# A nanobody against a Porphyromonas lipocalin family protein

The nanobody covers a patch of β-strands and neighbouring loops on a lipocalin family protein from Porphyromonas. This surface mixes aromatic and aliphatic side chains with charged ones.

Target sequence: MVGQWIQTWSTNDYEIGKDEWKPTPEKAKYSYIFRADGNWKVTVEVEGIGSSRSSGTYQFDGKKLTIVNGGTVGIKGTFEVEPLWDNDNELLEIKLKGIDSKIGYIFLKL

Starting nanobody: DVQLVESGGGLVQPGGSLRLSCAASGFTSSIIYHSWFRQAPGKEREFIGAINVKNGNLYYAVSEKGRFTISRDNSKNTLYLQMNSLRPEDTAVYYCAALLLINDGGIIEKNDYWGQGTLVTVSS

Computed backbone of the complex, before any changes:
């Protein structure tokens, strides 16, 4: 989890066998930083409007990500994490699958 | 300098098939996602699907899964959209798009590029 990411895809109706995705809005950028100390932050930039930030803490055990979000933007709750590799076996994306929700995300590693 | 050029649009009867192409040229950085969108008259632009160029992972919108297939020829930098079982409501201008990450003054920026579009008309 440690590193910098951008959100590229999301779904609000995640079900097994129905990987149906929507792109991050064209004029928006969701940038996440996860630190080794258990803190994270997100910056949301929307062209023509401005930017917003949220931060909080996280726990990650190698499979399950738990997010505490102290603000009004960005992810929250618990997710199952699936790493997605490029053809050179470098970490490319992660898929976040909501455990208690139907929400899913794809984060592209920076 | 950079270009995305769609081709393959035209008039087709309901139930027919069409294959669209999008040739990418002039890119100095690698494309991360290569995507199809469409816009019907009087409607907002609608996502169809995308491929992550680096690993081949596919992402489809709900409404088009099963009838439309995205593929890419990486040696030609060309994205394809195979459309089957076409219906009149598929009538739209179909757009190709590419997402790249660009380092602009030490800040990593996503940048979207768009083609001119190719018209698909599904009518008797």
């Amino acid at each position: 989890m440690v590193g910098q990411w951008i959100q590229t895809w999301s779904t609000n109706d995640y079900e097994i066998g129905k990987d149906e995705w929507k792109p991050t809005p064209e004029k928006a950028k969701y940038s996440y930083i996860f630190r080794a100390d258990g803190n994270w932050k997100v910056t949301v930039e929307v062209e023509g409007i401005g930017s917003s930030r949220s931060s909080g803490t996280y726990q990650f055990d190698g499979k399950k990500l738990t997010i505490v979000n102290g603000g009004t933007v960005g992810i929250k709750g618990t997710f199952e994490v699936e790493p997605l590799w490029d053809n050179d076996n470098e970490l490319l994306e992660i898929k976040l699958k909501g455990i208690d929700s139907k929400i899913g995300y794809i984060f592209l590693k920076l | 300098d950079v270009q995305l050029v769609e081709s393959g649009g035209g008039l087709v009867q309901p139930g027919g098939s069409l294959r669209l192409s999008c040739a990418a040229s002039g890119f100095t950085s690698s494309i991360i996602y290569h995507s199809w969108f469409r816009q019907a008259p009087g409607k907002e632009r609608e996502f169809i699907g995308a491929i992550n160029v680096k690993n081949g992972n596919l992402y489809y919108a709900v409404s088009e899964k099963g009838r439309f297939t995205i593929s890419r020829d990486n040696s030609k930098n060309t994205l394809y959209l195979q459309m089957n079982s076409l219906r009149p409501e598929d009538t739209a201008v179909y757009y190709c798009a590419a997402l790249l990450l660009i380092n602009d003054g030490g800040i990593i920026e996503k940048n979207d590029y768009w083609g001119q579009g190719t018209l698909v008309t599904v009518s008797s």

Residues are numbered sequentially along each chain, without an antibody numbering scheme. All structures and binding changes here are computed predictions, not experimental observations. Each mutant is built on and compared with the current lead, initially the starting nanobody.

## The central strands and the CDR3 periphery

Y59V shortens the binder's CDR2 Tyr59, which lies against target Trp9, Trp21 and Ile106 and hydrogen-bonds to Glu93. Carrying Y59V, the binder is predicted to be impaired in binding. The model cannot place it reliably; valine is probably too short to span that hydrophobic patch.

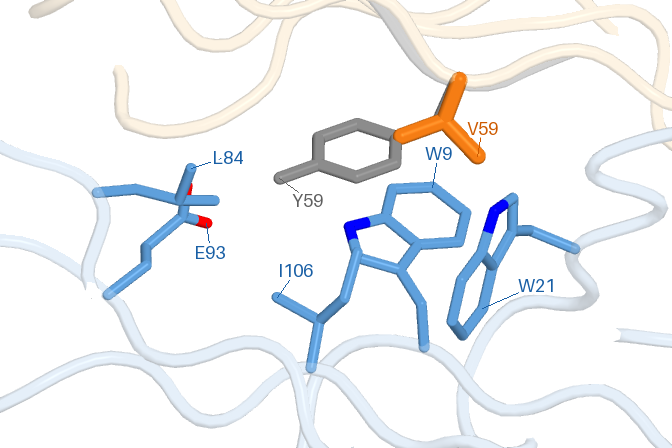
Y59V, with the old side chain gray, the new one orange, and target residues including Trp9, Trp21 and Glu93 blue. Each close-up shows one of several predicted models, with close polar atoms joined by dashes; the description keeps to bonds found in a majority of the models.

I107L alters a CDR3 residue with no persistent target contact. This mutant is predicted to engage the target about as strongly as the current lead does, and is not kept. Leucine makes no lasting contact either, which likely explains the tolerance.

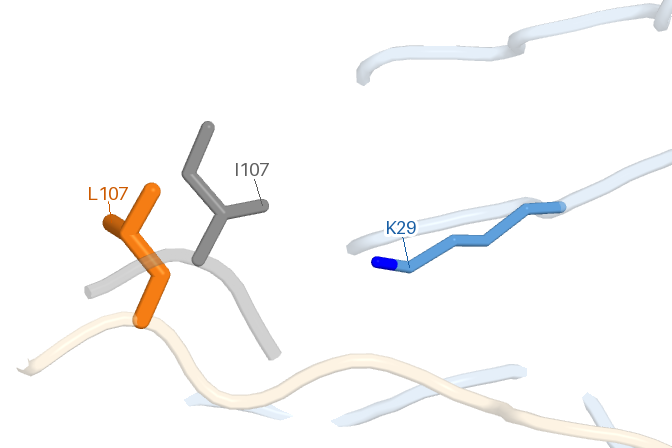
I107L, shown with target Lys29.

Y33E, N57S and Y59N come together. The binder's CDR1 Tyr33 rests on target Thr8 and Trp9 and hydrogen-bonds to Thr8 and Glu93; its Asn57 grazes target Leu84 and Glu93, and its Tyr59 covers the hydrophobic patch. For this combination, predicted binding is far lower. No dependable pose emerges, but losing both rings and putting a carboxylate near target Glu93 could each contribute.

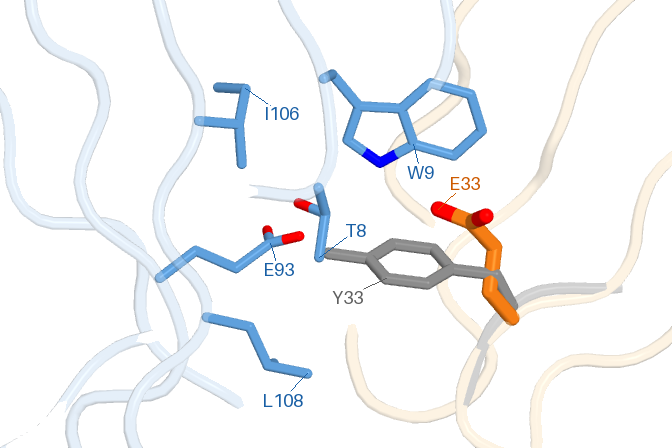
Y33E laid onto the earlier design's pose, with target Thr8, Trp9 and Glu93.

Y33F removes the hydroxyl of binder Tyr33, while A50W enlarges a CDR2 alanine that sits against target Trp9. In a word, the prediction is worse, and by a wide margin. The binding geometry is uncertain, though a tryptophan may simply not fit where a methyl group did.

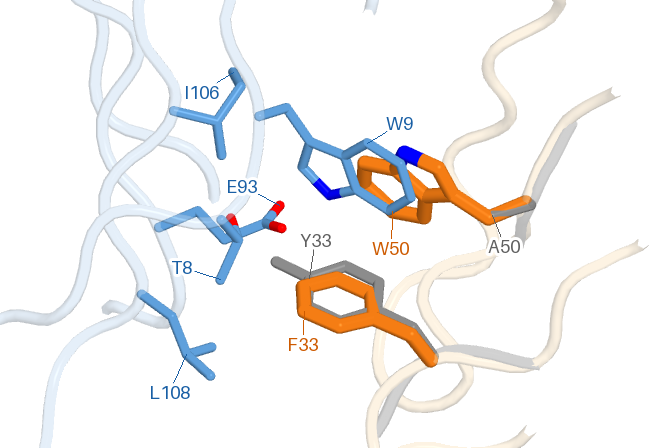
Y33F and A50W overlaid on the earlier design's pose, with target Thr8, Trp9 and Glu93.

## The Glu26 loop and the tryptophan patch

D112W replaces a CDR3 aspartate that only brushes target Glu26. The prediction for D112W: a better binder, which becomes the current lead. The new ring lies against Glu26, although binder Leu101 loses its packing with target Leu110, and binder Lys110 its packing with target Lys29. The mutation plausibly trades repulsion between acids for a broad contact surface.

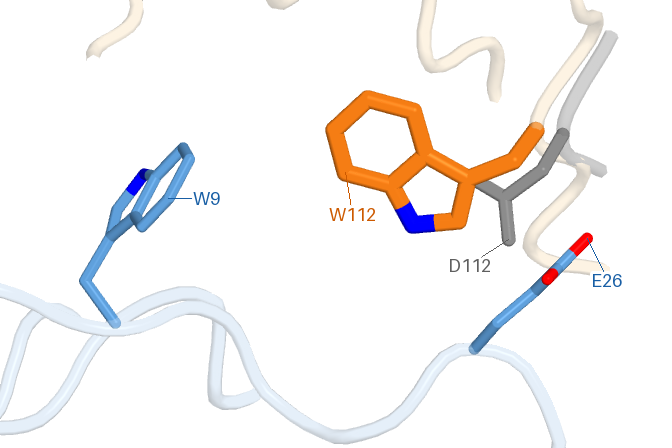
D112W, shown with target Trp9 and Glu26.

N57P and Y59F change binder Asn57, marginally in contact with target Leu84 and Glu93, and Tyr59, whose hydroxyl bonds to that glutamate. Per the model, the pair probably impairs recognition of the target. Proline stays peripheral, and phenylalanine keeps the ring contacts without the hydrogen bond. Binder Arg45 gains a salt bridge to target Glu26, while binder Asn55 leaves target Leu92. Either the missing hydroxyl or proline's backbone constraint could be responsible.

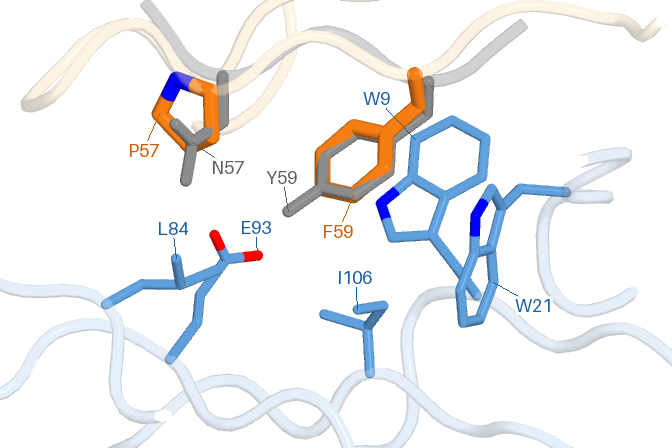
Y59F and N57P, shown with target Trp9, Trp21, Leu84 and Glu93.

I32F, Y59H and L101Y alter binder Ile32 and Leu101, both touching target Leu108, and binder Tyr59 on the tryptophan patch. Carrying these, the binder is predicted to be severely impaired relative to the current lead. Without a reliable pose, crowding at Leu108 and poorer coverage by the polar histidine remain guesses.

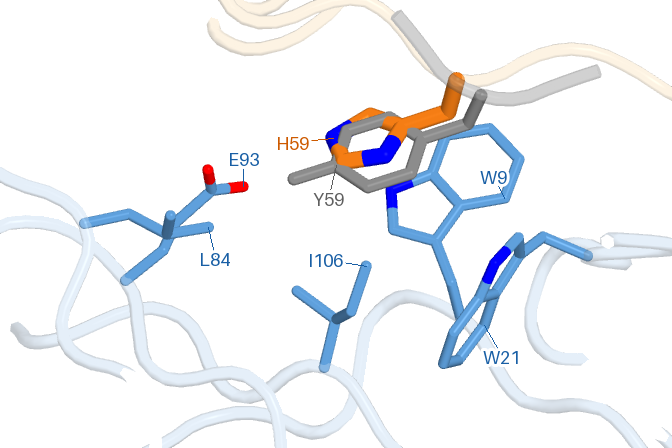
Y59H, shown with target Trp9, Trp21, Glu93 and Ile106.

## The Trp85 edge and Glu93

N55Y comes with L99V. Binder Asn55, in CDR2, hydrogen-bonds to the backbone of target Trp85 and touches Leu92; binder Leu99, in CDR3, skims target Thr8. This mutant is predicted to engage the target less strongly than the current lead does. The tyrosine meets Trp85 and Leu92 without the hydrogen bond, and the valine has no stable contact. Binder Trp112 gains target Pro23, but binder Lys54 loses target Leu92, suggesting a disturbed CDR2 fit.

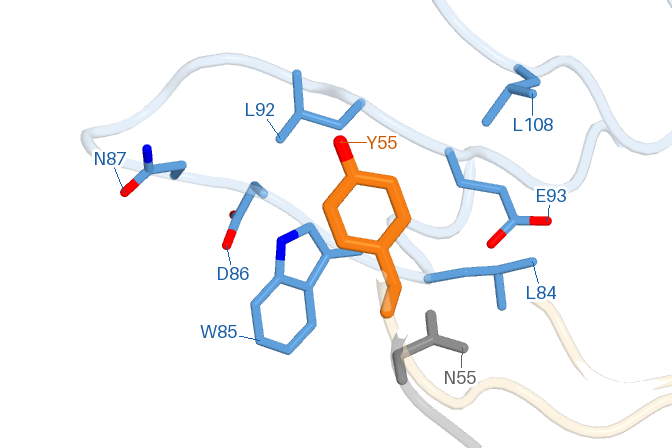
N55Y, shown with target Trp85, Asn87 and Leu92.

N55Y alone replaces the same asparagine beside target Trp85 and Leu92. For N55Y, predicted binding is far lower. The ring now meets target Leu84, Asp86 and Leu91, bonding to the Leu91 backbone, and binder Ile108 reaches target Leu110. These gains apparently cannot replace the Trp85 bond and binder Lys54's packing, both lost again. The contacts do not explain why the penalty is milder with L99V.

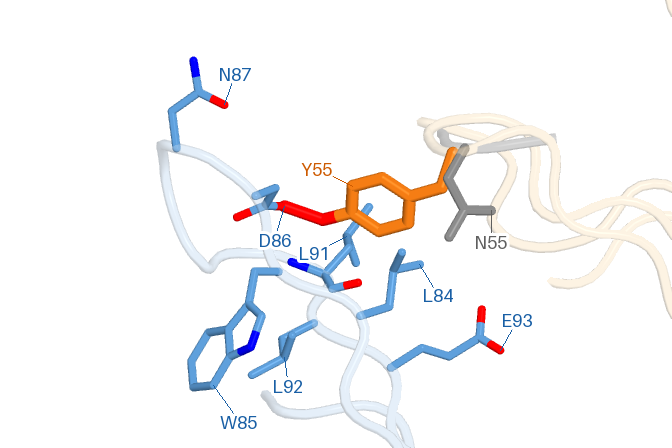
N55Y, shown with target Leu84, Trp85, Asp86 and Leu91.

Y33T and Y59F change the binder tyrosines that both touch target Trp9 and hydrogen-bond to Glu93. Summed up briefly, the prediction is much worse. The model settles on no trustworthy pose; weakening both positions at once may leave the centre poorly anchored.

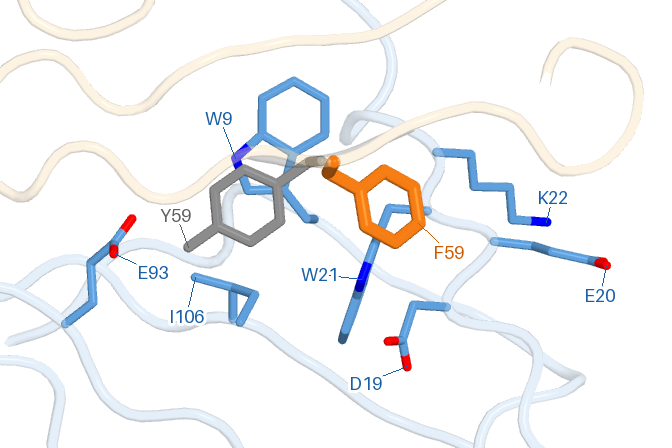
Y59F laid onto the earlier design's pose, with target Trp9, Trp21 and Glu93.

## The Lys29 strand and the Asn87 loop

K110W and W112Y both fall in CDR3, where Lys110 hydrogen-bonds to the backbone of target Pro25 and Ala28, and binder Trp112 leans on target Glu26. The computed result for this pair: a better binder, carried forward as the current lead. Trp110 covers target Ile6, Lys29 and Ser31, with a backbone hydrogen bond to Lys29, while the tyrosine keeps the Glu26 contact. Binder Leu101 and Ile108 gain target Leu110, and binder Asn111 takes over from Ile108 in bonding to target Lys29. Broader strand coverage probably helps, though neither mutation is tested alone.

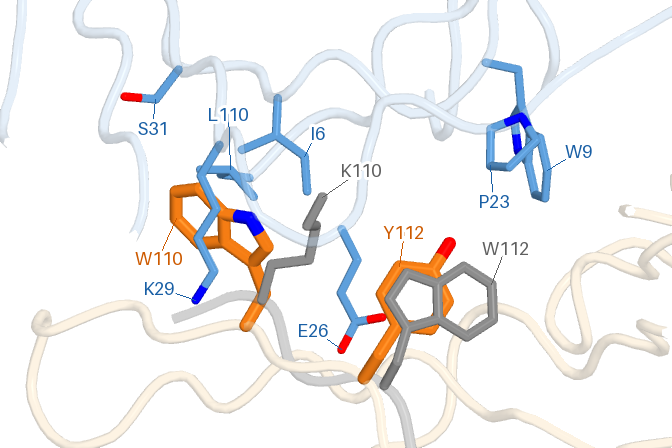
K110W and W112Y, shown with target Ile6, Glu26, Lys29 and Ser31.

N55M removes the binder amide that bonds to the target's Trp85 backbone beside Leu92. Per the model, N55M probably impairs recognition. Methionine touches target Trp85 and Asp86 without that bond. Binder Lys54 loses target Asn87 and Leu92, and target Glu93 gains a bond from binder Asn57 but loses packing with binder Tyr33. A short polar side chain seems to seat this loop better.

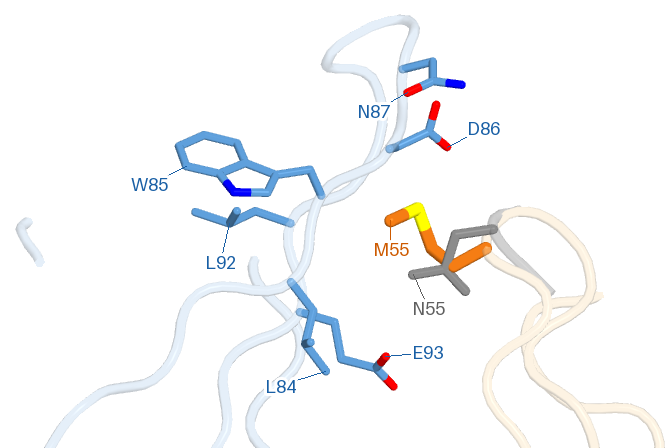
N55M, shown with target Trp85, Asp86, Asn87 and Leu92.

K54R, I108T and W110Y change binder residues that touch, respectively, target Asn87 and Leu92, target Leu110, and target Ile6, Lys29 and Ser31. Carrying all three, the binder is expected to be impaired in binding. Arginine keeps the lysine's contacts and adds a backbone bond to Asn87, but threonine loses Leu110 and tyrosine misses Ser31. Reduced CDR3 packing is a plausible cause.

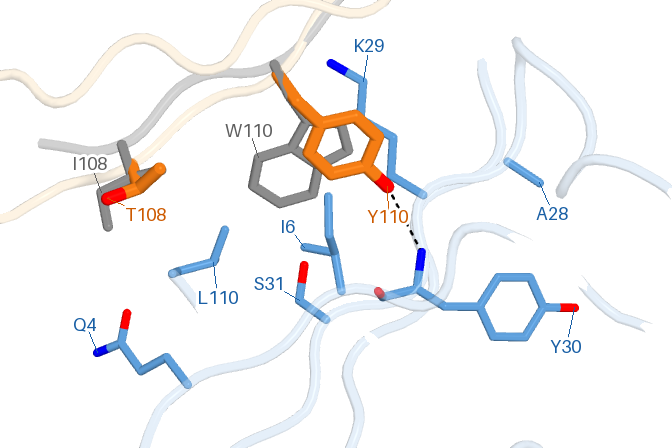
W110Y and I108T, shown with target Ile6, Lys29, Ser31 and Leu110.

## The strand carrying Thr8 and Trp9

L99F, I107T and Y112W are all in CDR3. Binder Leu99 barely reaches target Ile6 and Thr8, binder Ile107 has no regular partner, and binder Tyr112 rests on target Glu26. This mutant is predicted to engage the target more strongly than the current lead does, and replaces it. Phenylalanine settles against Ile6 and Thr8, tryptophan spans target Trp9 and Glu26, and threonine stays unengaged. The larger rings probably fill spare space, although their contributions cannot be separated.

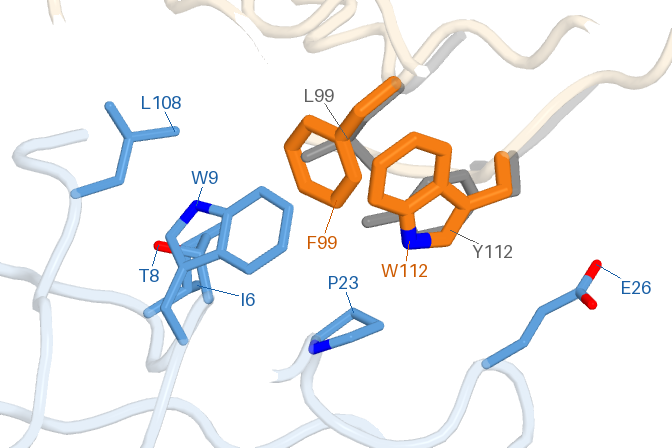
Y112W and L99F, shown with target Ile6, Thr8, Trp9 and Glu26.

Y33G and N55S shrink binder Tyr33, which packs and hydrogen-bonds with target Thr8, Trp9 and Glu93, and binder Asn55, which contacts target Trp85, Asp86 and Leu92. For this pair, modelled binding is far lower. Glycine holds no contact, serine merely touches Trp85, and binder Tyr59 and Tyr60 lose their hold on target Trp21. The loosening appears to spread beyond the mutated sites.

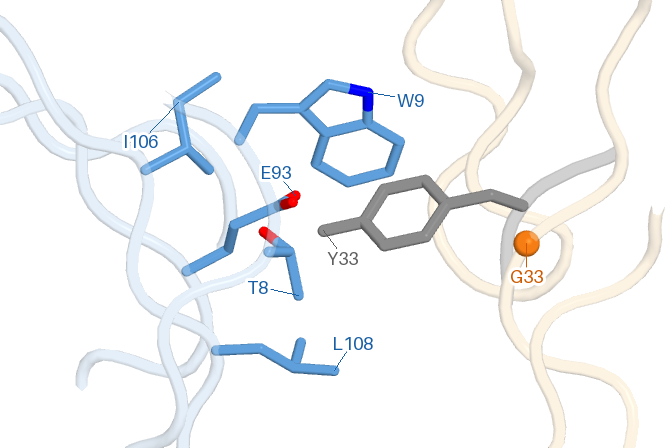
Y33G, shown with target Thr8, Trp9 and Glu93.

A50I and N55I replace binder Ala50, against target Trp9, and binder Asn55, bonded to target Trp85. The prediction, in short, is far worse. The isoleucines still touch those tryptophans, but the Trp85 bond disappears. Binder Tyr59 loses target Glu93 and Ile106, and binder Tyr60 its backbone bond to target Trp21. Branched bulk may displace CDR2.

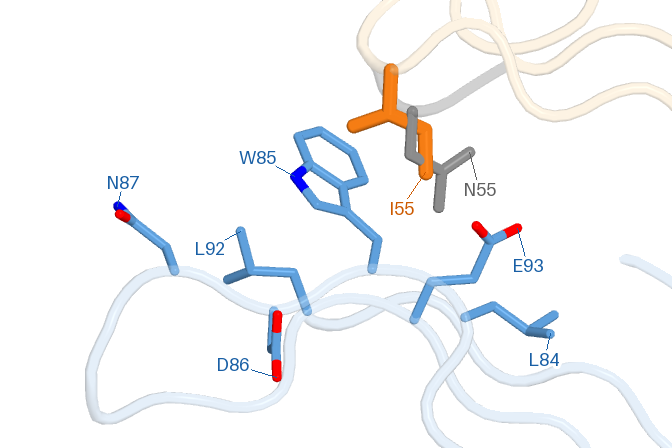
N55I, shown with target Trp85, Asp86 and Leu92.

Y33L replaces the binder tyrosine engaged with target Thr8, Trp9 and Glu93. The prediction for Y33L: essentially no change in binding, so the current lead stays. Leucine touches only Trp9. Binder Phe47 and Tyr60 lose contacts with target Trp21, and binder Tyr59 its bond to target Glu93. The contacts do not explain this tolerance, though hydrophobic cover of Trp9 may matter more than the hydrogen bonds.

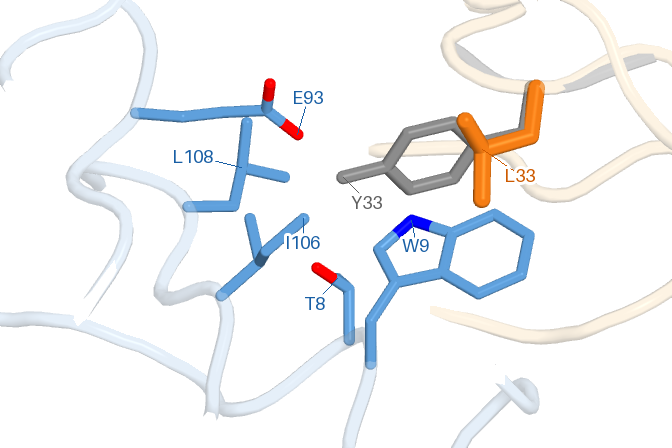
Y33L, shown with target Thr8, Trp9 and Glu93.

## The whole interface

The best design in the series carries L99F, I107T, K110W and D112W relative to the starting nanobody, and is predicted to bind far better.

Final sequence: DVQLVESGGGLVQPGGSLRLSCAASGFTSSIIYHSWFRQAPGKEREFIGAINVKNGNLYYAVSEKGRFTISRDNSKNTLYLQMNSLRPEDTAVYYCAAFLLINDGGTIEWNWYWGQGTLVTVSS

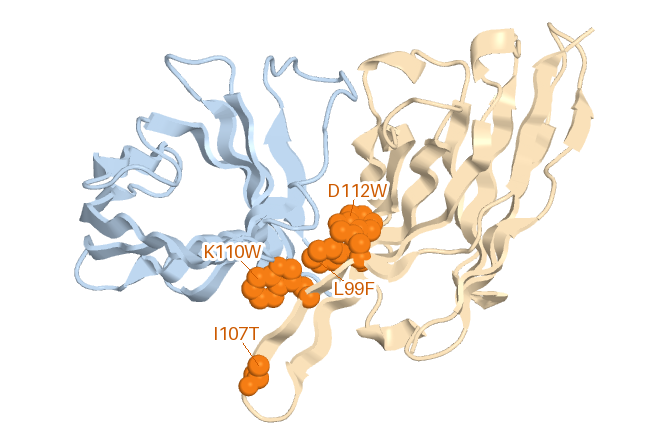
The final complex, with the target pale blue, the binder pale orange and side chains that differ from the start as orange spheres.

The predictions favor an aromatic CDR3: binder Phe99 over target Ile6 and Thr8, binder Trp110 across target Ile6, Lys29 and Ser31, and a ring rather than an acid at binder position 112, beside target Glu26. Only D112W shows its benefit in isolation. Hydrophobic binder residues 101 and 108 cover target Leu110, while binder position 107 appears permissive.

Elsewhere on the binder, they favor Tyr59 against the target's tryptophan patch, a small Ala50, and Asn55 bonded to the target backbone. Position 33 accepts tyrosine or leucine. The changes to avoid are replacing Tyr59 or Asn55 and, judging only from combined mutations, enlarging Ala50 or making position 33 small or acidic.